Mutations in a minibinder against a Thalassomonas STAS/SEC14 domain-containing protein

The site on this STAS/SEC14 domain-containing protein from Thalassomonas poses a problem of mixed chemistry. Nonpolar side chains on its helices lie beside acidic residues and loops with exposed backbone, so a binder has to cover a greasy surface without burying polar groups unpartnered. The 88-residue minibinder studied here meets it mainly with its third helix, its first strand and the loop between them. All structures and effects on binding are computed, not measured.

Target sequence: MKEMKKHGVVTLNWQANLLVLRAYGPFNEEGIEAIFHEAQQSVINRQLQSWNRLEILDDETLGSPAVLNRVKDLYTWFENNGCEHTALVVSNCVQIYVAEELLKSKAKIFRDLDAAKKWLSEQP

Starting binder sequence: MTLDEYEEKLKEIINSEEVDKEEFKKTLEELVEYAKKMEEPENILGKVLYNVLFKDWKESSDYIVSVTEENTLRIRFNDGSVVEAPLN

Here is the predicted structure of the unmutated complex.
């Protein structure tokens, strides 16, 4: 059965204290707002004081500048609500520079999924 | 043109009330060719495009940005029109 289509899709999967987030773009504002609330609810329901995040972007994951400002709000919320380490797997050069603006001192950007997983496993 | 001049020209075009999509595409294609002469063209393009489309974005301009599997920049505007330019 097909899910109702929003512009952009995110899947969320918890592996113990690791949130695995897969993004399939591009995103519009309606799509990102629904994802914002879904992600926050998922984190709240887990009741973890500390957790990590692996975020995997497909090639087309981007959106309007307004969408990315909203994503920045979500990332800030994650950091304030227990997200200790973030590994972000990117597919293209534009995603790298967008990610640098959205992620700060506790996040790392990777081109290779296996490298991201290894780095996360090495964090306290 | 210099890298800074390309960046400024692209910002001027994309932030106009009426975006000249052909001029944007032409200017971006010239930037791609300019970047190919440098050591790290992908890094240069990523930086310039981030600055033009996201960092220095004017709120009155509304568009959706993506990059295709073929490494083509795609910008879709509210009127449904599209600008596409290869990044390699």
């Amino acid at each position: 059965m097909k899910e109702m289509k929003k512009h952009g899709v995110v899947t969320l999967n918890w592996q113990a204290n690791l949130l695995v987030l897969r993004a399939y773009g591009p995103f519009n504002e309606e799509g990102i707002e629904a994802i914002f609330h879904e992600a926050q609810q998922s984190v709240i329901n887990r009741q973890l004081q500390s957790w990590n995040r692996l975020e995997i972007l497909d090639d087309e994951t981007l959106g309007s500048p307004a969408v990315l400002n909203r994503v920045k709000d979500l990332y800030t919320w994650f950091e304030n609500n227990g997200c200790e380490h973030t590994a972000l797997v990117v597919s293209n050069c534009v995603q790298i520079y967008v990610a640098e603006e959205l992620l700060k001192s506790k996040a790392k950007i990777f081109r290779d999924l296996d490298a991201a997983k290894k780095w996360l496993s090495e964090q306290p | 043109m210099t890298l800074d001049e390309y960046e400024e020209k692209l910002k001027e075009i994309i932030n106009s009330e009426e975006v000249d999509k052909e001029e944007f595409k032409k200017t971006l294609e010239e930037l791609v060719e300019y970047a190919k002469k440098m050591e790290e063209p992908e890094n240069i393009l990523g930086k310039v495009l981030y600055n033009v489309l996201f960092k220095d974005w004017k709120e009155s301009s509304d568009y959706i940005v993506s990059v295709t599997e073929e490494n083509t920049l795609r910008i879709r505007f509210n009127d449904g029109s599209v600008v596409e330019a290869p990044l390699n």

At the start, binder helix residues Leu49, Tyr50 and Phe54 cover a patch that includes target Pro65, Leu68, Val94, Tyr97 and Val98, while strand residue Val65 forms a backbone hydrogen bond with target Gly63. Each variant is made from the best design so far, initially the starting binder, and its mutations are kept only if it improves on that design. Mutations always refer to the binder.

Together, E42I, F54Y and R74A make the binder's predicted binding far worse. No reliable bound structure emerges. Helix residue Glu42 loses the charge behind its salt bridge with target Arg111, and Phe54 acquires a hydroxyl amid target Pro65, Leu68 and Val98. Either could be costly, whereas Arg74, on the second strand, only grazes target Glu60.

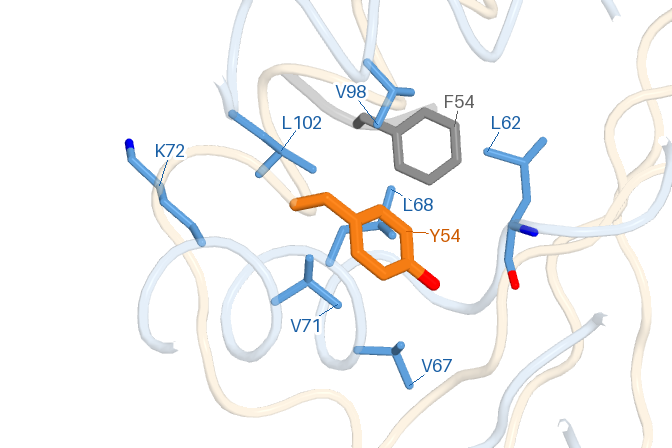
F54Y near target Leu62, Leu68 and Val98, with the variant overlaid on the earlier pose, the old side chain gray, the new one orange and the target's residues blue. Dashes in these pictures mark polar contacts in a single prediction; a bond that most other predictions lack is treated as absent in the text.

Following E69A, the modelled complex is about equally stable. Loop residue Glu69 lies against target Asp59, an acid of like charge, and alanine hardly reaches it. Any relief of repulsion may be offset by the lost contact.

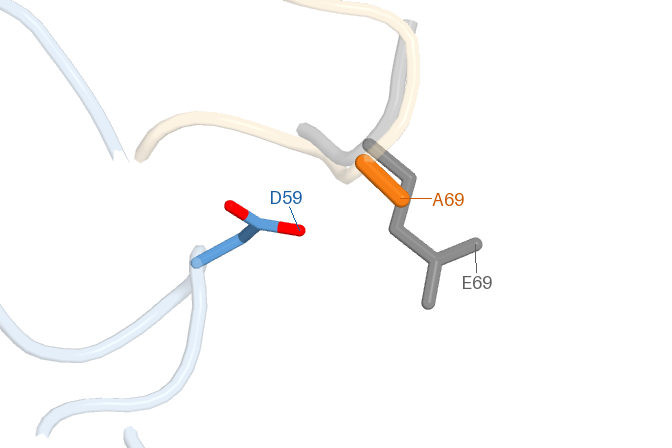
E69A beside target Asp59.

With E42P and S66G in place, the binder underperforms the best design so far in predicted binding. Pro42 gives up the salt bridge to target Arg111, and Gly66 loses the strand's contacts with target Pro26 and Glu60. The binder resettles, with Tyr50 moving from target Glu101 toward Leu68 and Val94, and Phe54 leaving target Pro65 and Leu68. The lost contacts may contribute, as may the poor fit of proline to most helix positions and of glycine to strands.

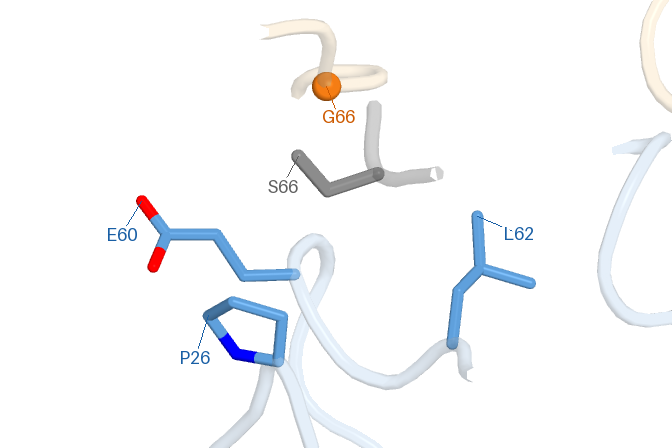
S66G with target Pro26, Glu60 and Leu62.

R74W and L87E leave predicted binding essentially unchanged. Arg74 and loop residue Leu87 only brush target Glu60 and Cys93, respectively, and their replacements make no lasting contact. Tyr50 and Phe54 rearrange much as in the previous variant, so that movement alone probably does not explain the earlier loss.

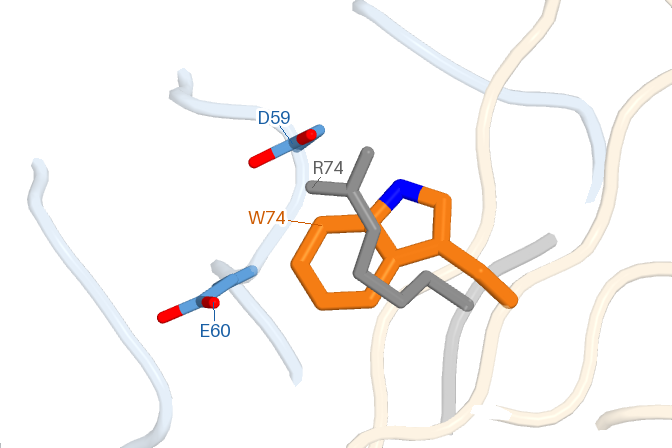
R74W near target Asp59 and Glu60, with the old binder overlaid on the new pose.

Following N43D and L45I, both in the third helix, the complex is predicted to be more stable. Position 43 skims target Tyr97 before and after, and position 45 stays clear of the target, so the contacts do not explain the gain. Both mutations are carried forward.

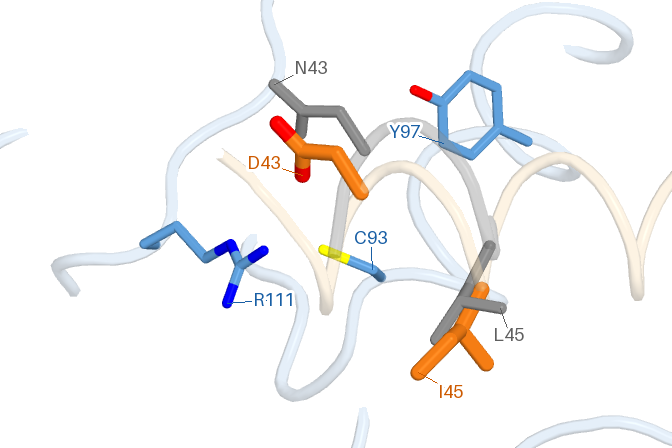
N43D and L45I, shown with target Cys93, Tyr97 and Arg111.

With F54T and Y63S in place, the binder falls far below the best design so far, and no bound arrangement is predicted with confidence. The ring of Phe54 spans target Pro65, Leu68 and Val98, and that of strand residue Tyr63 also rests against target Pro65. Small polar side chains probably leave this nonpolar surface uncovered.

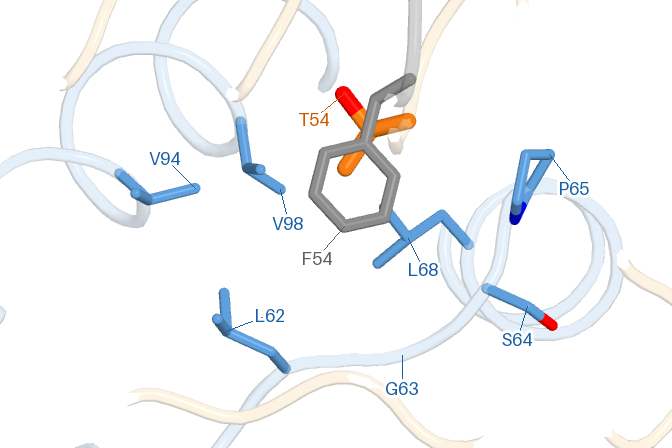
F54T among target Leu62, Pro65, Leu68 and Val98.

G46Y and I64L make computed binding far worse, leaving the binder's placement uncertain. Helix residue Gly46 sits just off target Cys93, Val94 and Tyr97, where a tyrosine may not fit. Ile64 contacts target Pro26, Asn28 and Gly63, and leucine lacks the β-branching that suits a strand. The two effects cannot be separated.

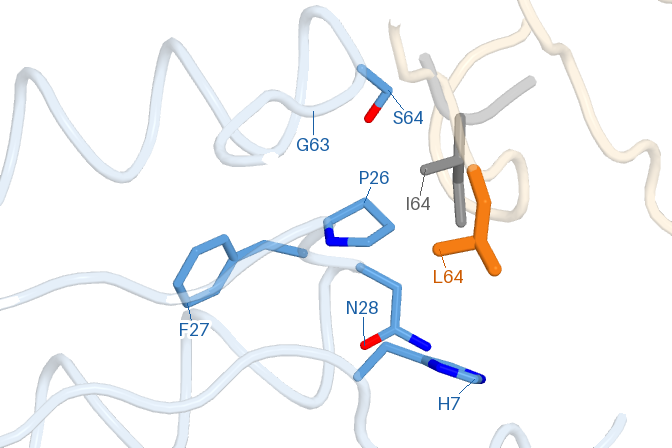
I64L near target Pro26, Phe27, Asn28 and Gly63.

Following D43S and Y63V, the predicted complex is far less stable. It has no dependable geometry. Asp43 makes only marginal contact with target Tyr97, so the likelier cause is removal of the Tyr63 ring from target Pro65. Valine is nonpolar and suits a strand, but may be too short.

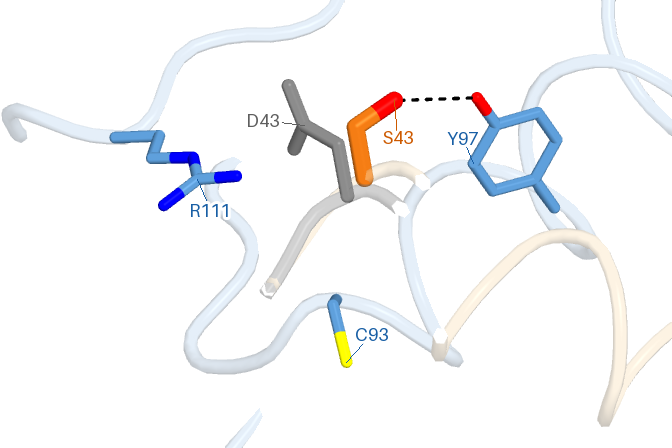
D43S near target Cys93, Tyr97 and Arg111.

With Y50H and F77L in place, the binder greatly underperforms the best design so far in the calculations. His50 retains the tyrosine's contacts with target Tyr97, Val98 and Glu101, but its smaller, more polar ring may cover them poorly. Position 77, on the second strand, is away from the target and could act through the binder's fold. The binder's loop also lets go: Ser60 loses target Pro65 and its backbone hydrogen bond to Ala66, and Ser61 loses its hydrogen bond to target Glu29.

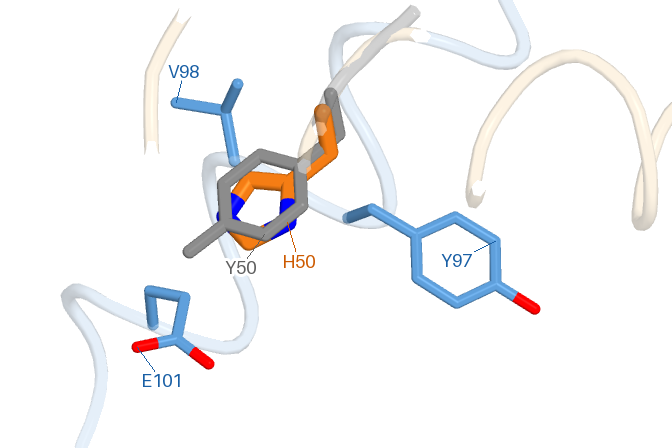
Y50H against target Tyr97, Val98 and Glu101.

Y50F and L87M make the binder's predicted binding better. Phe50 keeps the same partners, target Tyr97, Val98 and Glu101, without the hydroxyl, while Met87 reaches target Val94, which Leu87 does not. A less polar ring and added nonpolar contact could each help on this greasy patch. Both mutations are carried forward.

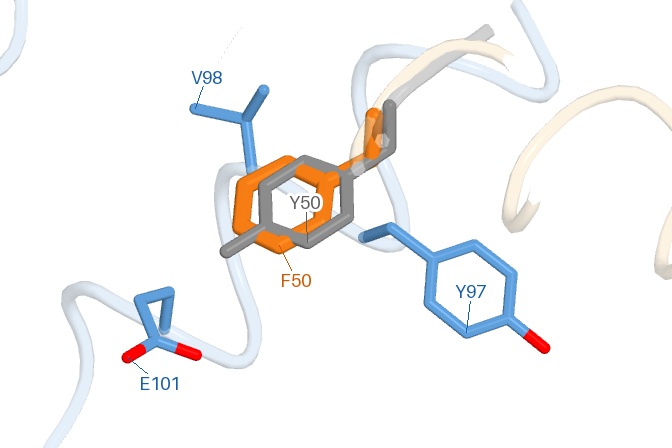
Y50F against target Tyr97, Val98 and Glu101.

Following F54L, W57Y and S66H, the modelled complex is less stable. Leu54 keeps target Leu62 and Leu68 and touches Ser64, but loses Pro65 and Val98. In the loop, Trp57 by now reaches target Leu68, Asn69, Glu101 and Leu102, of which Tyr57 retains only Asn69. His66 preserves the serine's contacts with target Pro26 and Glu60. The hydrogen bonds of binder Ser60 to target Ala66 and binder Ser61 to target Glu29 disappear, and new contacts nearby evidently do not compensate.

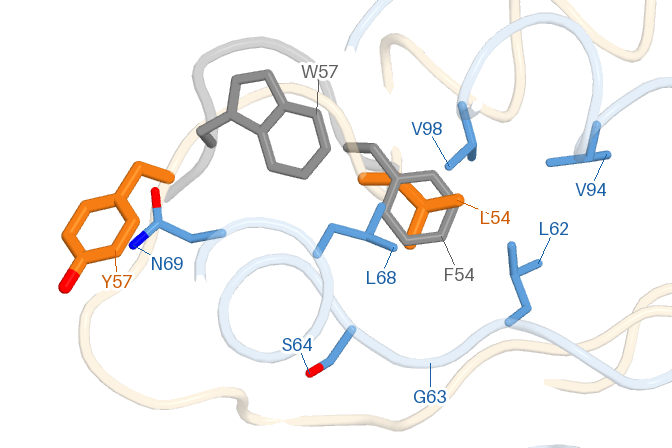
F54L and W57Y with target Leu62, Leu68, Asn69 and Val98.

With L49Q, V67M and E69Q in place, predicted binding falls far short of the best design so far. The binder finds no well-defined position. Glutamine puts a polar amide where Leu49 meets target Val94. Methionine may disturb the strand where Val67 touches target Asn92 and forms a backbone hydrogen bond with target Glu60. E69Q, which removes the like charge near target Asp59, is less suspect because alanine is tolerated there.

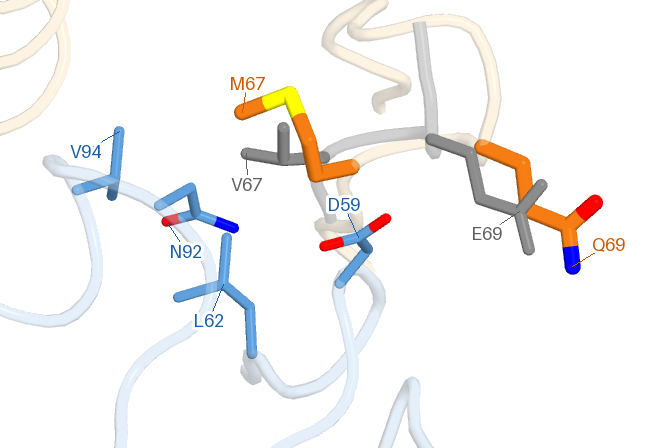
V67M and E69Q with target Asp59, Leu62, Asn92 and Val94.

S60N makes no appreciable difference to predicted binding. Asn60, like serine, lies against target Pro65 and bonds to the backbone of target Ala66. That hydrogen bond uses the binder's main chain, which plausibly explains the tolerance.

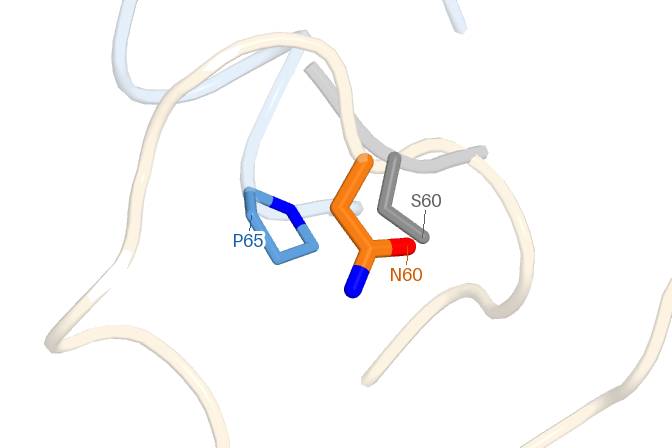
S60N beside target Pro65.

Following W57Q, K58P and S60N, the complex is computed to be more stable. Gln57 gives up the tryptophan's broad contacts, and both it and Pro58 only graze target Pro65. Asn60 disengages and Ser61 loses its bond to target Glu29, but binder Phe54 gains target Gly63 and Ser64, and binder Glu59 meets target Asn69. A reshaped or stiffer loop may let Phe54 seat better. S60N is neutral alone, which points toward the other mutations or the combination. All three are carried forward.

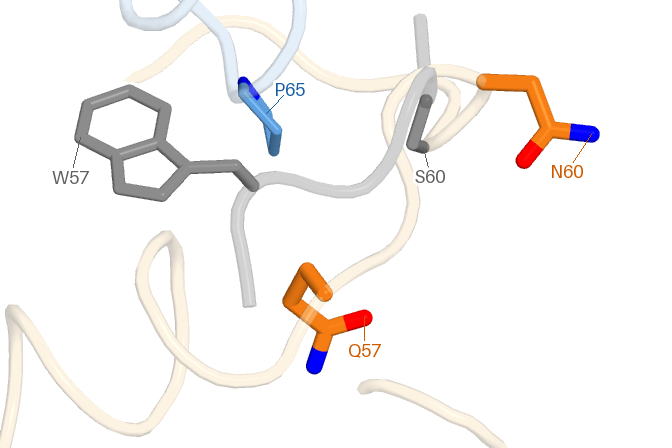
W57Q and S60N near target Pro65, with the old binder overlaid on the new pose.

With D62N in place, the binder matches the best design so far in predicted binding. Neither side chain at this loop position engages the target, so its charge appears unimportant.

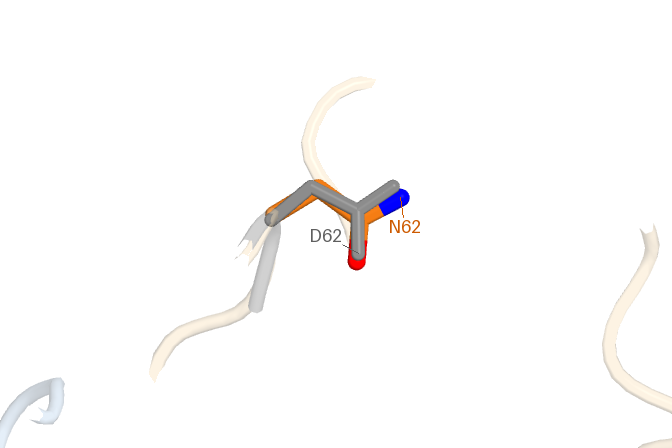
D62N, with no target residue close enough to be drawn.

L49Y and S66H leave computed binding about the same. Tyr49 still covers target Val94, and His66 adds a hydrogen bond to target Glu60 while staying against Pro26. Losses elsewhere may cancel any benefit: binder Phe54 leaves target Val98, Ile64 leaves target Pro26, and Val67 loses its backbone bond to target Glu60. With S66H tolerated here and Trp57 replaceable, F54L becomes the likeliest cause of the earlier loss involving all three positions.

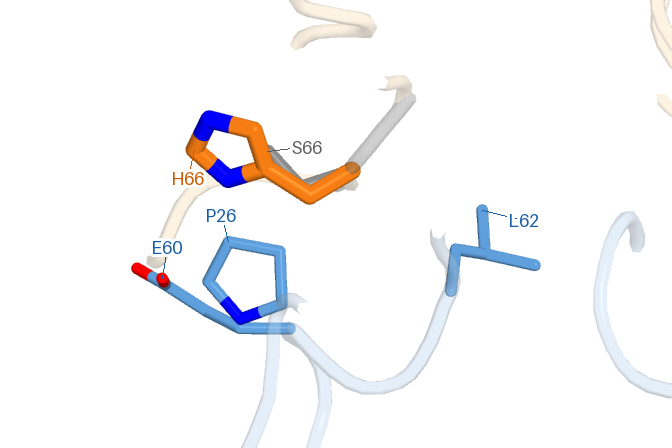
S66H with target Pro26, Glu60 and Leu62.

Following E59P, the predicted complex is more stable. Proline stays against target Asn69, although it gives up the glutamate's hydrogen bond to that residue and its contact with target Ala66. Binder Asn60 regains target Pro65 and the backbone bond to Ala66, and Ser61 again bonds to target Glu29, while Phe54 slips off target Gly63 and Ser61 off target Pro65. Proline probably holds the loop in a shape that presents these hydrogen bonds. The mutation is carried forward.

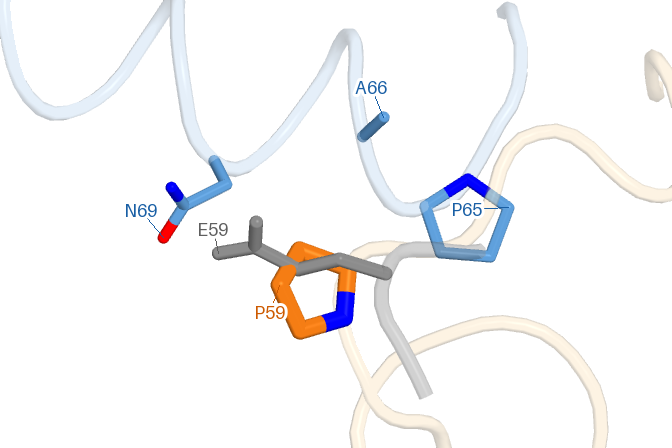
E59P with target Pro65, Ala66 and Asn69.

With D43S in place, the binder is predicted to perform on a par with the best design so far. Asp43 now leans on target Tyr97 and forms a hydrogen bond with it, and serine keeps the bond with less contact. The negative charge seems dispensable. This also supports Y63V as the damaging partner in the earlier pair, although the surrounding design has changed.

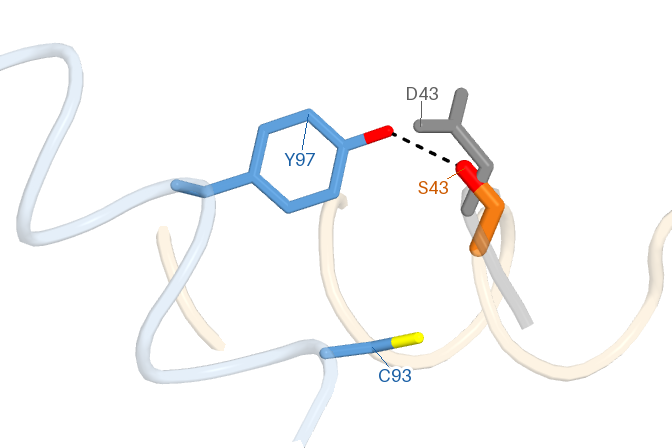
D43S near target Cys93 and Tyr97.

E29K and N78K make predicted binding worse. Binder position 29, in the second helix, stays away from the target, and loop position 78 merely trades a glancing contact with target Lys2 for one with Met1. Binder Gln57 and Asn60 leave target Pro65, and Pro59 leaves target Asn69, although Pro59 gains a backbone bond to target Ala66 and Glu42 a salt bridge to target Arg111. The mutated residues' own contacts do not explain the loss.

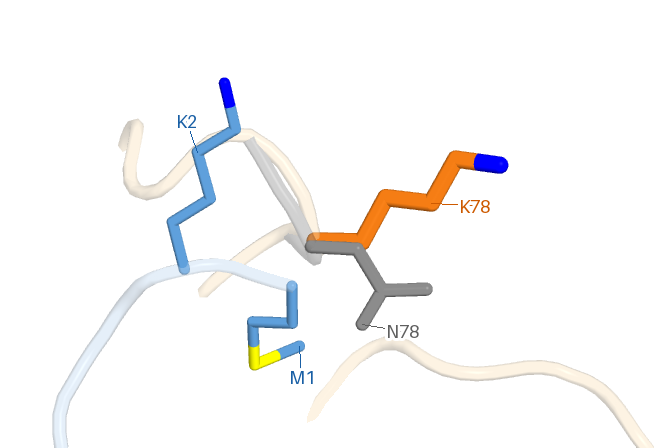
N78K near target Met1 and Lys2.

The best design overall is the E59P variant, which carries N43D, L45I, Y50F, W57Q, K58P, E59P, S60N and L87M. It is predicted to bind far better than the starting binder, and its interface is modelled with confidence.

Final binder sequence: MTLDEYEEKLKEIINSEEVDKEEFKKTLEELVEYAKKMEEPEDIIGKVLFNVLFKDQPPNSDYIVSVTEENTLRIRFNDGSVVEAPMN

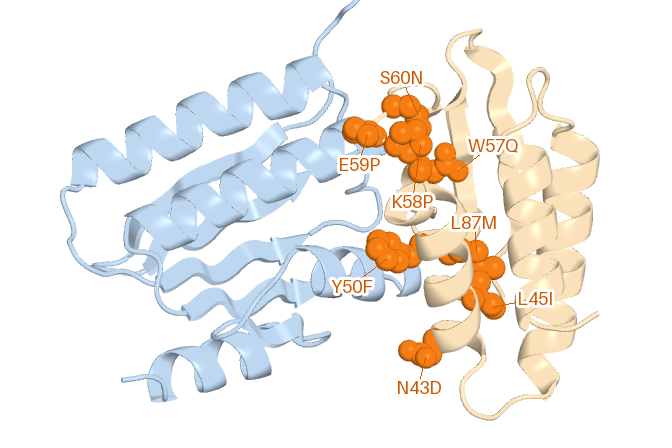
The final complex, with the target pale blue, the binder pale orange and the side chains that differ from the start as orange spheres.

For this target, the predictions favor aromatic cover of the nonpolar patch. Binder Phe54 spans target Leu62, Pro65, Leu68 and Val98, Phe50 lies against target Tyr97 and Val98, and Tyr63 rests on target Pro65. Every variant that replaces Phe54 or Tyr63 fares worse, as does the one with His50, though each carries other mutations. Position 49 accepts leucine or tyrosine over target Val94. Around this core, the models favor a small hydrogen-bonding residue at position 43 for target Tyr97, and place binder Lys55 in a salt bridge with target Glu101.

The predictions also favor an intact first strand, with Val65 bonded to the backbone of target Gly63, β-branched residues at positions 64 and 67, and serine or histidine at 66. In the preceding loop they favor proline at 59, the only gain traced to a single mutation, with binder Asn60 and Ser61 bonded to target Ala66 and Glu29. Removing the charge at binder position 62 or 69 brings no predicted benefit. Judging from combined mutations, the changes to avoid are small or polar side chains on the nonpolar patch, bulk at Gly46, glycine in the strand and added lysines at positions 29 and 78.